# Changing an antibody Fv against an anti-sigma factor antagonist

The target is an anti-sigma factor antagonist from Verrucomicrobiota, or possibly one domain of it: MIEIERPIFSLARRREMHHSRLLTNMSLPSPRNVLPLEGQIDLNVSAKVADSLAQLIKEKPARLVVDLSGVNYIDSSGLAVLINGMRDMEDFGGIFILAGVRDEVRPILESARLENFFLIFPSVDEALAAP

The starting Fv pairs a heavy-chain (HC) variable domain with a light-chain (LC) one: VH: DVQLQESGPSLVKPSQTLSLTCSVTGDSIKYGRWSWIRKFPGNRLEYMGYVVNDGYIYYNPSLKSRISITRDTSKNQYYLDLNSVTTEDTATYYCANGGLKYWGQGTLVTVSA VL: DIVLTQSPATLSVTPGNSVSLSCRASQSVIDNLHWYQQKSHESPRLLIKFASTLLSGIPSRFSGSGSGTDFTLSINSVETEDFGMYFCQQRMGNKVTFGGGTKLEIK

A model of the two together, with the target as the first chain:
């Protein structure tokens, strides 16, 4: 079982956002927020994941990316946390993205009929670069 | 409270570009999605797409490359351009926030020769 | 695309009676189904989000139920200000579609 680390905002991502200005008359985008998760997301850790999501969502990011590339299992309590995170983002119109869903987790999403409920990208880099 | 207001021409000729502005007050367009929706005669609603403050865009595939949604955060405005319009694009156009809770009043755009 | 089919297309009711409006999705939308009211010359007004959550300021005579593909908007004891169009709307990922609407009119 891999322990869940407290999410740490990527300082490199903040600096990359500052450096990745696209342009012309457009203002700088809001900081991108990434929550990396690892291991098994179950009842033992779901409250801590929910707290981490709540902290990120308070900032009202345009996109919130949950990086699942380190996650090898998620149960119904973990799915509920992700669903609630998506709903909280929808309340102010933000975008909730899952990235890096592994082959061990993809069937879990599909059996719960959630593969079309979430916006899913193959990687964090793709989720942050789109378009 | 969040308020949205559409502005632009009410009459556009076929083959021209329909261009609308949404002015937002009470919230910053730096947060969340900002959408365009249209309602055709006969009460059919169509979601057109959205823009996000960091440049992410979604367009309804039915509009393909005819649609462009852009923003100017310094003016707290976002814009719709719909190219190559036909009379079938006659509709009431609404801007709305990402949760589709706050809508503008709507503006009727007629496409006619 | 997910098609939302609303029935009936028109519903005539005497004020004081109760009604139910149906919205059926061509595939599961789980609970990502929302209800709007639109009166003549007005913008759509969000009544219910996520199938059953009533928005603040909406009268309690409105309620929503259902999940998956079958959803119902109920209005207990219809009042004269309730007449107008009702739309359901879904979002799955980036895809947003609306139902064709039910017109609620005085009998």
């Amino acid at each position: 079982m891999i322990e869940i680390e407290r999410p740490i905002f990527s300082l490199a991502r903040r600096r990359e956002m500052h450096h990745s200005r696209l342009l012309t008359n457009m203002s700088l985008p809001s900081p991108r927020n990434v929550l990396p998760l690892e291991g098994q997301i179950d009842l033992n850790v779901s409250a801590k994941v929910a707290d981490s999501l709540a902290q990120l969502i308070k900032e009202k990011p345009a996109r919130l990316v949950v990086d699942l590339s380190g996650v090898n299992y998620i149960d119904s309590s973990g799915l509920a946390v992700l669903i609630n995170g998506m709903r909280d983002m929808e309340d102010f119109g933000g975008i909730f993205i899952l990235a890096g869903v592994r082959d061990e987790v993809r069937p879990i999403l599909e059996s719960a009929r959630l593969e079309n409920f979430f916006l899913i990208f193959p990687s964090v880099d793709e989720a942050l670069a789109a378009p | 409270d969040v308020q949205l207001q559409e502005s632009g021409p009410s009459l556009v000729k076929p083959s021209q570009t329909l261009s609308l502005t949404c002015s937002v007050t009470g919230d910053s367009i730096k947060y969340g999605r900002w959408s365009w929706i249209r309602k055709f005669p006969g009460n059919r609603l169509e979601y057109m797409g959205y823009v996000v403050n960091d440049g992410y865009i979604y367009y309804n595939p039915s509009l393909k490359s005819r649609i462009s949604i852009t923003r100017d955060t310094s003016k707290n405005q976002y814009y719709l351009d719909l190219n190559s319009v036909t009379t079938e694009d006659t509709a009431t156009y609404y801007c709305a926030n990402g949760g589709l809770k706050y809508w503008g009043q709507g503006t009727l755009v007629t496409v006619s020769a | 695309d997910i098609v939302l089919t609303q029935s009936p297309a028109t519903l005539s009711v005497t004020p004081g009676n109760s009604v139910s409006l149906s919205c059926r999705a061509s595939q599961s939308v789980i609970d990502n189904l929302h209800w709007y009211q639109q009166k003549s010359h007005e913008s759509p007004r969000l009544l219910i989000k996520f199938a059953s959550t009533l928005l603040s300021g909406i009268p309690s005579r409105f309620s929503g139920s259902g999940s998956g593909t079958d959803f119902t908007l109920s209005i207990n004891s219809v009042e004269t200000e309730d007449f107008g169009m009702y739309f359901c709307q879904q979002r799955m990922g980036n895809k947003v579609t609306f139902g064709g609407g039910t017109k609620l009119e005085i009998k």

Residues are numbered sequentially along each chain shown, not by an antibody scheme. Every structure and binding outcome here is a computer prediction, with nothing measured.

The site spans helix, strand and loop. On a target helix, Arg87, Glu90 and Asp91 form salt bridges with LC Asp31, Arg91 and Lys49 respectively, and HC Arg33 also pairs with Glu90. The HC CDR-H2 loop covers target Ala62, the strand residues Arg63 and Ile95, and the chain end at Ala130 and Pro131. The LC CDR-L1 and CDR-L3 loops meet the target loop carrying Leu114, Asn116, Phe117 and Leu119.

1. The binder with HC Y56D is predicted to underperform the starting design by a wide margin. HC Tyr56 packs against target Arg63, Ala130 and Pro131, whereas the aspartate variant cannot be placed reliably. A negative charge near an arginine may look attractive, but a short carboxylate probably cannot replace the broad surface of the ring.

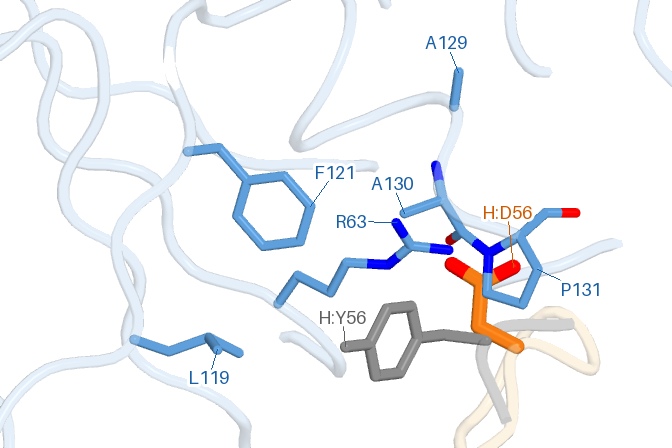
HC Y56D, laid onto the earlier design's pose, near target Arg63, Ala130 and Pro131, with the old side chain gray, the new one orange and target residues blue. Only one of the repeated predictions is pictured each time, with dashes for its possible hydrogen bonds; the text goes by what most predictions agree on, which may be fewer bonds.

2. HC G55V probably leaves the binder holding the target far less tightly than the starting design does. HC Gly55 only grazes target Pro131, and with valine the model settles on no clear arrangement. So faint a contact explains little. Glycine allows backbone angles that a branched residue resists, so CDR-H2 may need it to turn.

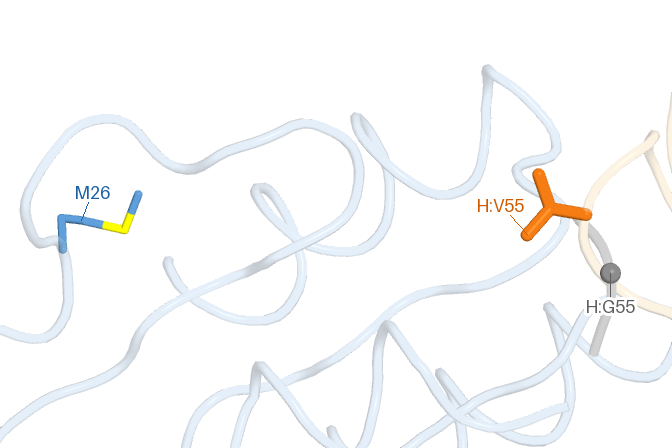
HC G55V, shown with target Met26.

3. After LC N94G, the binder is expected to show a loss in affinity relative to the starting design. LC Asn94, in CDR-L3, rests against target Leu119, and the glycine variant has no dependable binding geometry. Removing the side chain presumably gives up that packing and loosens the loop.

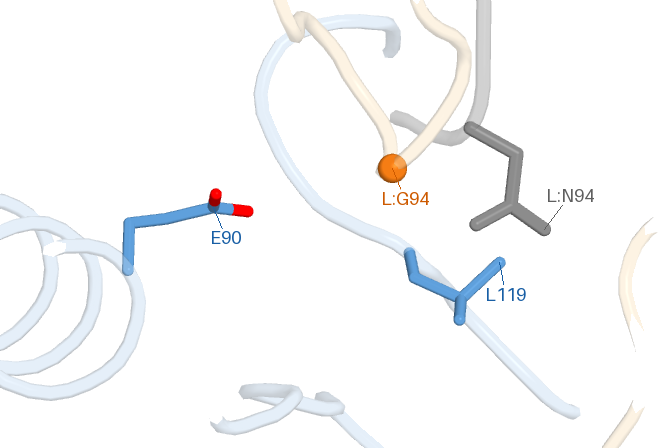
LC N94G, shown with target Glu90 and Leu119.

4. HC G32E/D54S is predicted to make the binder bind worse than the starting design. HC Gly32 lightly brushes target Ala62, Phe92, Gly93 and Gly94, while HC Asp54 forms a salt bridge with target Arg63. The variant's placement is uncertain. Glutamate may fit poorly against that uncharged patch, and serine cannot form the salt bridge, but the two effects cannot be separated.

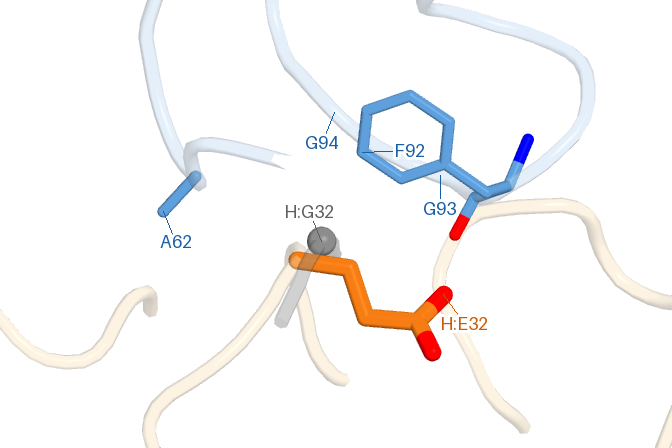
HC G32E, shown with target Ala62, Phe92, Gly93 and Gly94.

5. With HC G99N, predicted binding is up on the starting design. HC Gly99, in CDR-H3, scarcely reaches target Glu90 and Gly93. Asparagine hydrogen-bonds to the backbone of target Asp91, and LC Phe50 gains packing on target Glu90. A short, neutral amide seems well suited to bonding beside these acidic residues. The change is kept, and this variant becomes the best design so far.

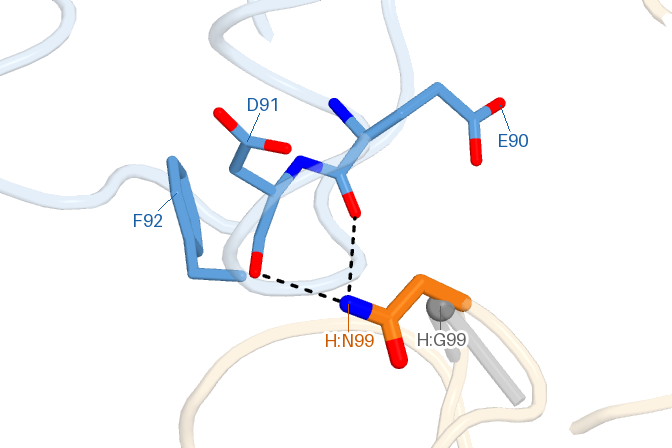
HC G99N, shown with target Glu90, Asp91 and Phe92.

6. The binder with LC F50D roughly matches the best design so far in predicted binding. LC Phe50, in CDR-L2, packs on target Arg87 and Glu90, while aspartate only skims Arg87. HC Arg33 also loses its salt bridge to target Glu90, and HC Tyr56 and Ile57 lose packing on target Phe121 and Pro131 respectively. The contacts do not explain why these losses cost so little. The change is not kept.

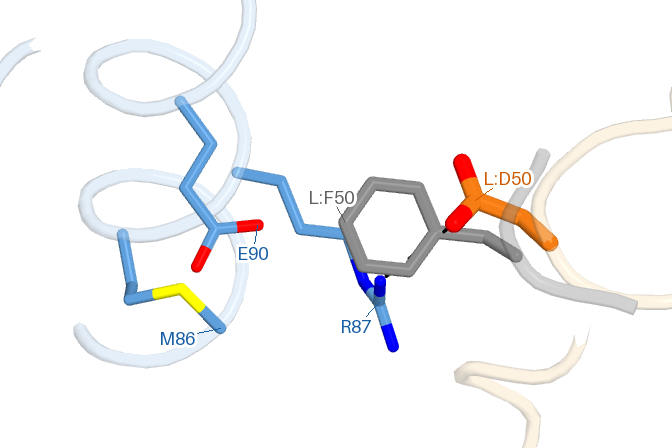
LC F50D, shown with target Met86, Arg87 and Glu90.

7. HC Y31R/Y50K probably leaves the binder much more weakly bound than the best design so far. HC Tyr31 lies against target Lys60 and HC Tyr50 against target Ile95, and the variant yields no trustworthy complex. Arginine beside a lysine risks repulsion, and lysine puts a charge against a hydrophobic side chain. Either or both could be responsible.

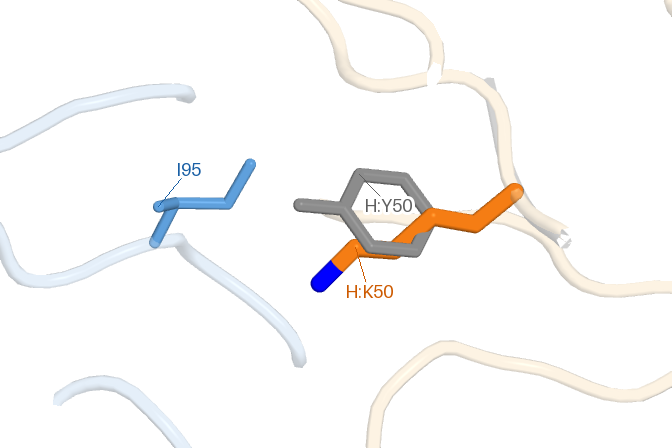
HC Y50K, laid onto the earlier design's pose, shown with target Ile95.

8. After LC F50L, the binder is expected to gain affinity over the best design so far. Leucine retains the packing on target Arg87 but gives up the ring's contact with target Glu90, and HC Tyr56 leaves target Phe121. An aliphatic side chain can lie along the hydrocarbon stem of an arginine, though the contacts alone do not account for a gain. Leucine is carried forward alongside HC Asn99.

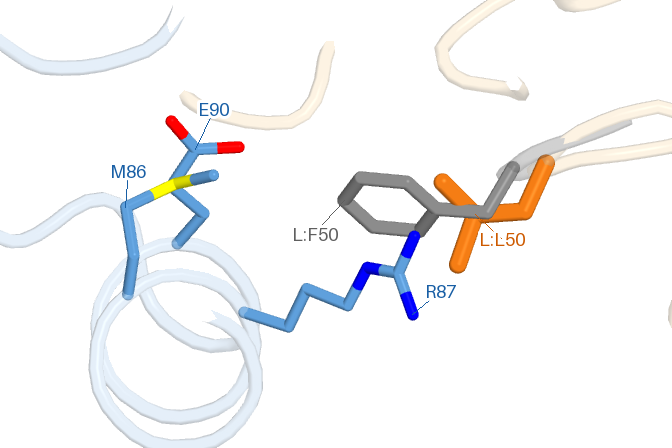
LC F50L, shown with target Met86, Arg87 and Glu90.

9. LC M92L is predicted to make the binder bind far worse than the best design so far. LC Met92, in CDR-L3, packs on target Asn116 and Phe117, whereas leucine reaches only Phe117. That loss is a thin explanation for so large a drop. The flexible, unbranched methionine may fit against this loop in a way that branched leucine cannot, and it stays.

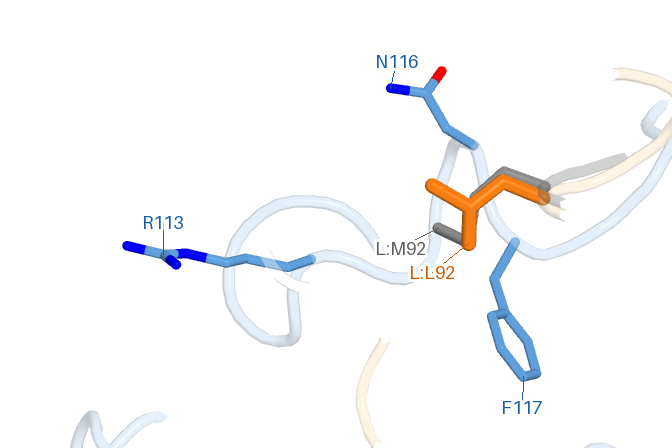
LC M92L, shown with target Arg113, Asn116 and Phe117.

10. With LC N94T, predicted binding is sharply down on the best design so far. LC Asn94 packs on target Leu119, but with threonine the model cannot position the binder with any certainty. Since both glycine and this similarly sized polar residue fare worse, asparagine's particular shape or backbone preference probably matters.

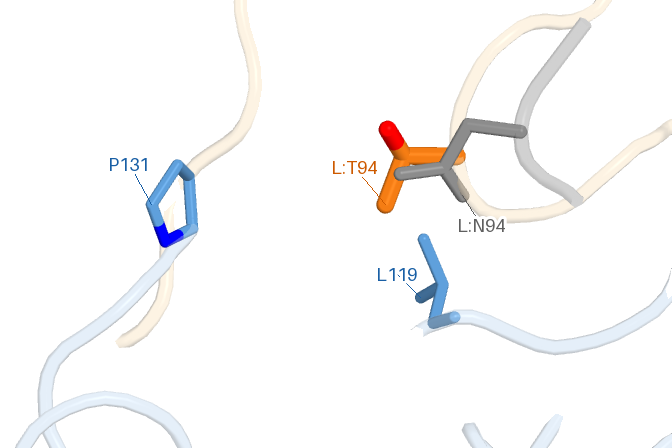
LC N94T, shown with target Leu119 and Pro131.

11. The binder with HC R33V falls far below the best design so far in predicted binding. HC Arg33, in CDR-H1, pairs with target Glu90, hydrogen-bonds to the backbone of target Gly93 and Gly94, and packs on Gly93 and Ile95. No convincing complex emerges with valine, which lacks both the reach and the side-chain hydrogen-bond donors. Variant 6 loses the salt bridge at no clear cost, so the hydrogen bonds and packing may matter more.

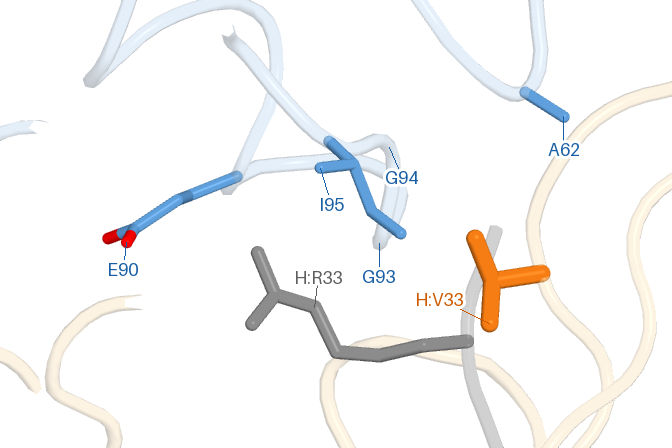
HC R33V, shown with target Ala62, Glu90, Gly93, Gly94 and Ile95.

12. HC Y56W/LC L50Y probably leaves the binder about as tightly bound as the best design so far. Tryptophan keeps the tyrosine's packing on target Arg63, Ile95, Ala130 and Pro131 and extends it to Ile97 and Phe121. LC Tyr50 still lies on target Arg87 and adds a hydrogen bond to Glu90. Extra contacts therefore need not improve the prediction, although one change could be masking the other. Neither is kept.

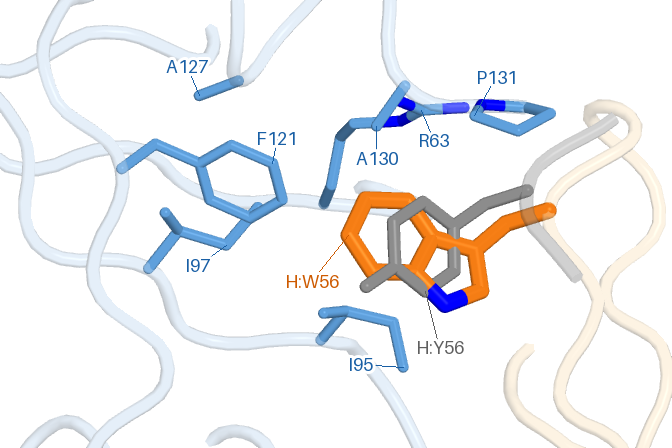
HC Y56W, shown with target Arg63, Ile95, Ile97, Phe121, Ala130 and Pro131.

13. After HC G32P, the binder is expected to show higher affinity than the best design so far. Where glycine hardly meets target Phe92, Gly93 and Gly94, proline packs on Ala62, Phe92 and Gly93. The binder shifts on the target, so that HC Tyr31 gains target Phe92 and HC Arg33 loses its backbone-to-backbone hydrogen bond with target Gly93. The compact, nonpolar ring probably fills spare room and may stiffen CDR-H1. Proline is carried forward with HC Asn99 and LC Leu50.

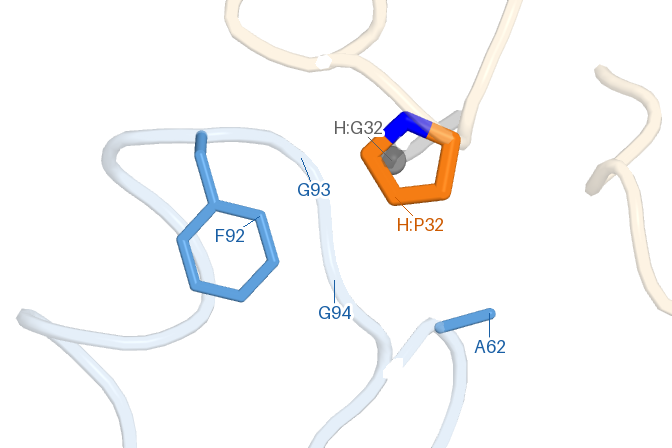
HC G32P, shown with target Ala62, Phe92, Gly93 and Gly94.

14. LC L50F is predicted to make the binder bind much the same as the best design so far. The restored ring packs on target Glu90 as well as Arg87, and LC Ile30 gains target Leu114. Leucine's advantage in variant 8 does not reappear, which suggests that it depends on the surrounding design, perhaps on the shift that comes with HC Pro32. Leucine stays.

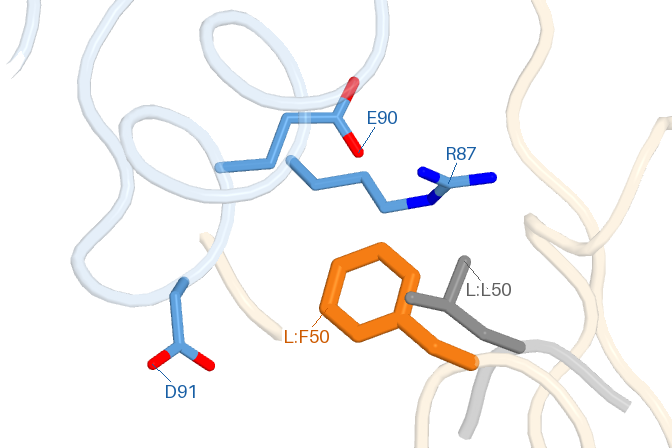
LC L50F, shown with target Arg87, Glu90 and Asp91.

15. With HC I57L, predicted binding is flat against the best design so far. Both residues form a backbone-to-backbone hydrogen bond with target Pro131, and leucine adds packing on that proline. Because the bond runs through the main chain, either side chain can probably serve. Isoleucine is retained.

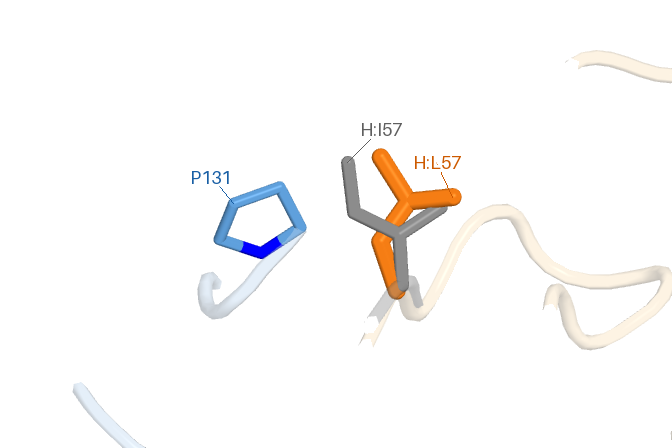
HC I57L, shown with target Pro131.

16. The binder with HC I29L/LC L50V is predicted to outbind the best design so far. HC position 29, in CDR-H1, makes no lasting contact with the target as either residue, and LC Val50 packs on target Arg87 just as leucine does. The contacts do not explain the gain. A subtle adjustment of either loop is possible, but neither change can be credited alone. Both are kept.

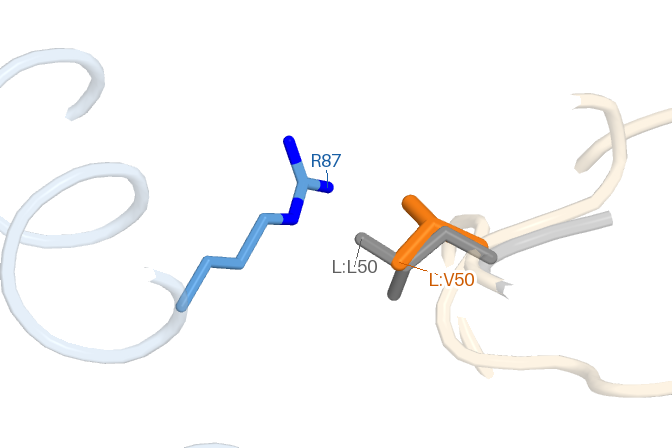
LC L50V, shown with target Arg87.

Variant 16 is the best design overall. It differs from the start by HC I29L/G32P/G99N and LC F50V, has a confidently modelled interface, and is predicted to bind far better than the starting Fv.

Its sequences are: VH: DVQLQESGPSLVKPSQTLSLTCSVTGDSLKYPRWSWIRKFPGNRLEYMGYVVNDGYIYYNPSLKSRISITRDTSKNQYYLDLNSVTTEDTATYYCANGNLKYWGQGTLVTVSA VL: DIVLTQSPATLSVTPGNSVSLSCRASQSVIDNLHWYQQKSHESPRLLIKVASTLLSGIPSRFSGSGSGTDFTLSINSVETEDFGMYFCQQRMGNKVTFGGGTKLEIK

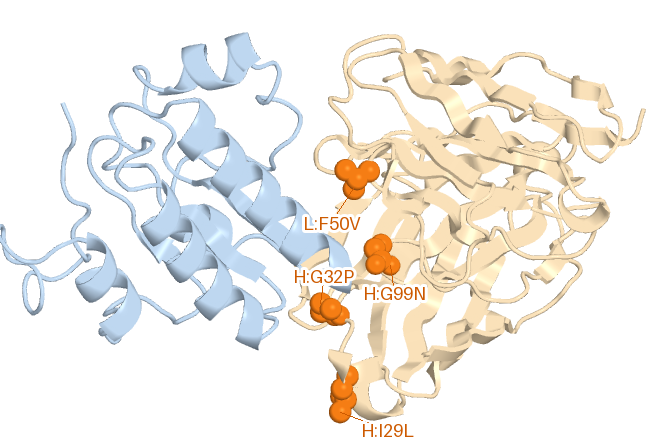
The whole final complex, with the target pale blue, the binder pale orange and the side chains that differ from the start as orange spheres.

Against this target, the predictions favor a binder that grips the stretch from Asp91 to Ile95 with closely fitted side chains. That means a compact proline at HC 32 against target Ala62 and Phe92, a long arginine at HC 33 bonding to the backbone of target Gly93 and Gly94, and asparagine at HC 99 bonding to the backbone of target Asp91. They also favor an aromatic ring at HC 56 over target Arg63, Ile95 and the chain end, with glycine before it at HC 55. In CDR-L3, they prefer methionine at LC 92 on target Phe117 and asparagine at LC 94 on target Leu119.

The final model retains salt bridges from LC Asp31, Lys49 and Arg91 to the target helix and from HC Asp54 to target Arg63, though none is tested alone. LC 50, beside target Arg87, tolerates varied chemistry, with a modest aliphatic side chain appearing in the best designs, and HC 57 accepts isoleucine or leucine.

The predictions argue against replacing the HC 56 ring with a small acid, shortening HC Arg33, or putting branched residues at HC 55, LC 92 or LC 94. Less firmly, since the evidence comes from paired changes, they discourage new charges at HC 31, 32 and 50. They give no reason to prefer a larger side chain merely because it touches more of the target.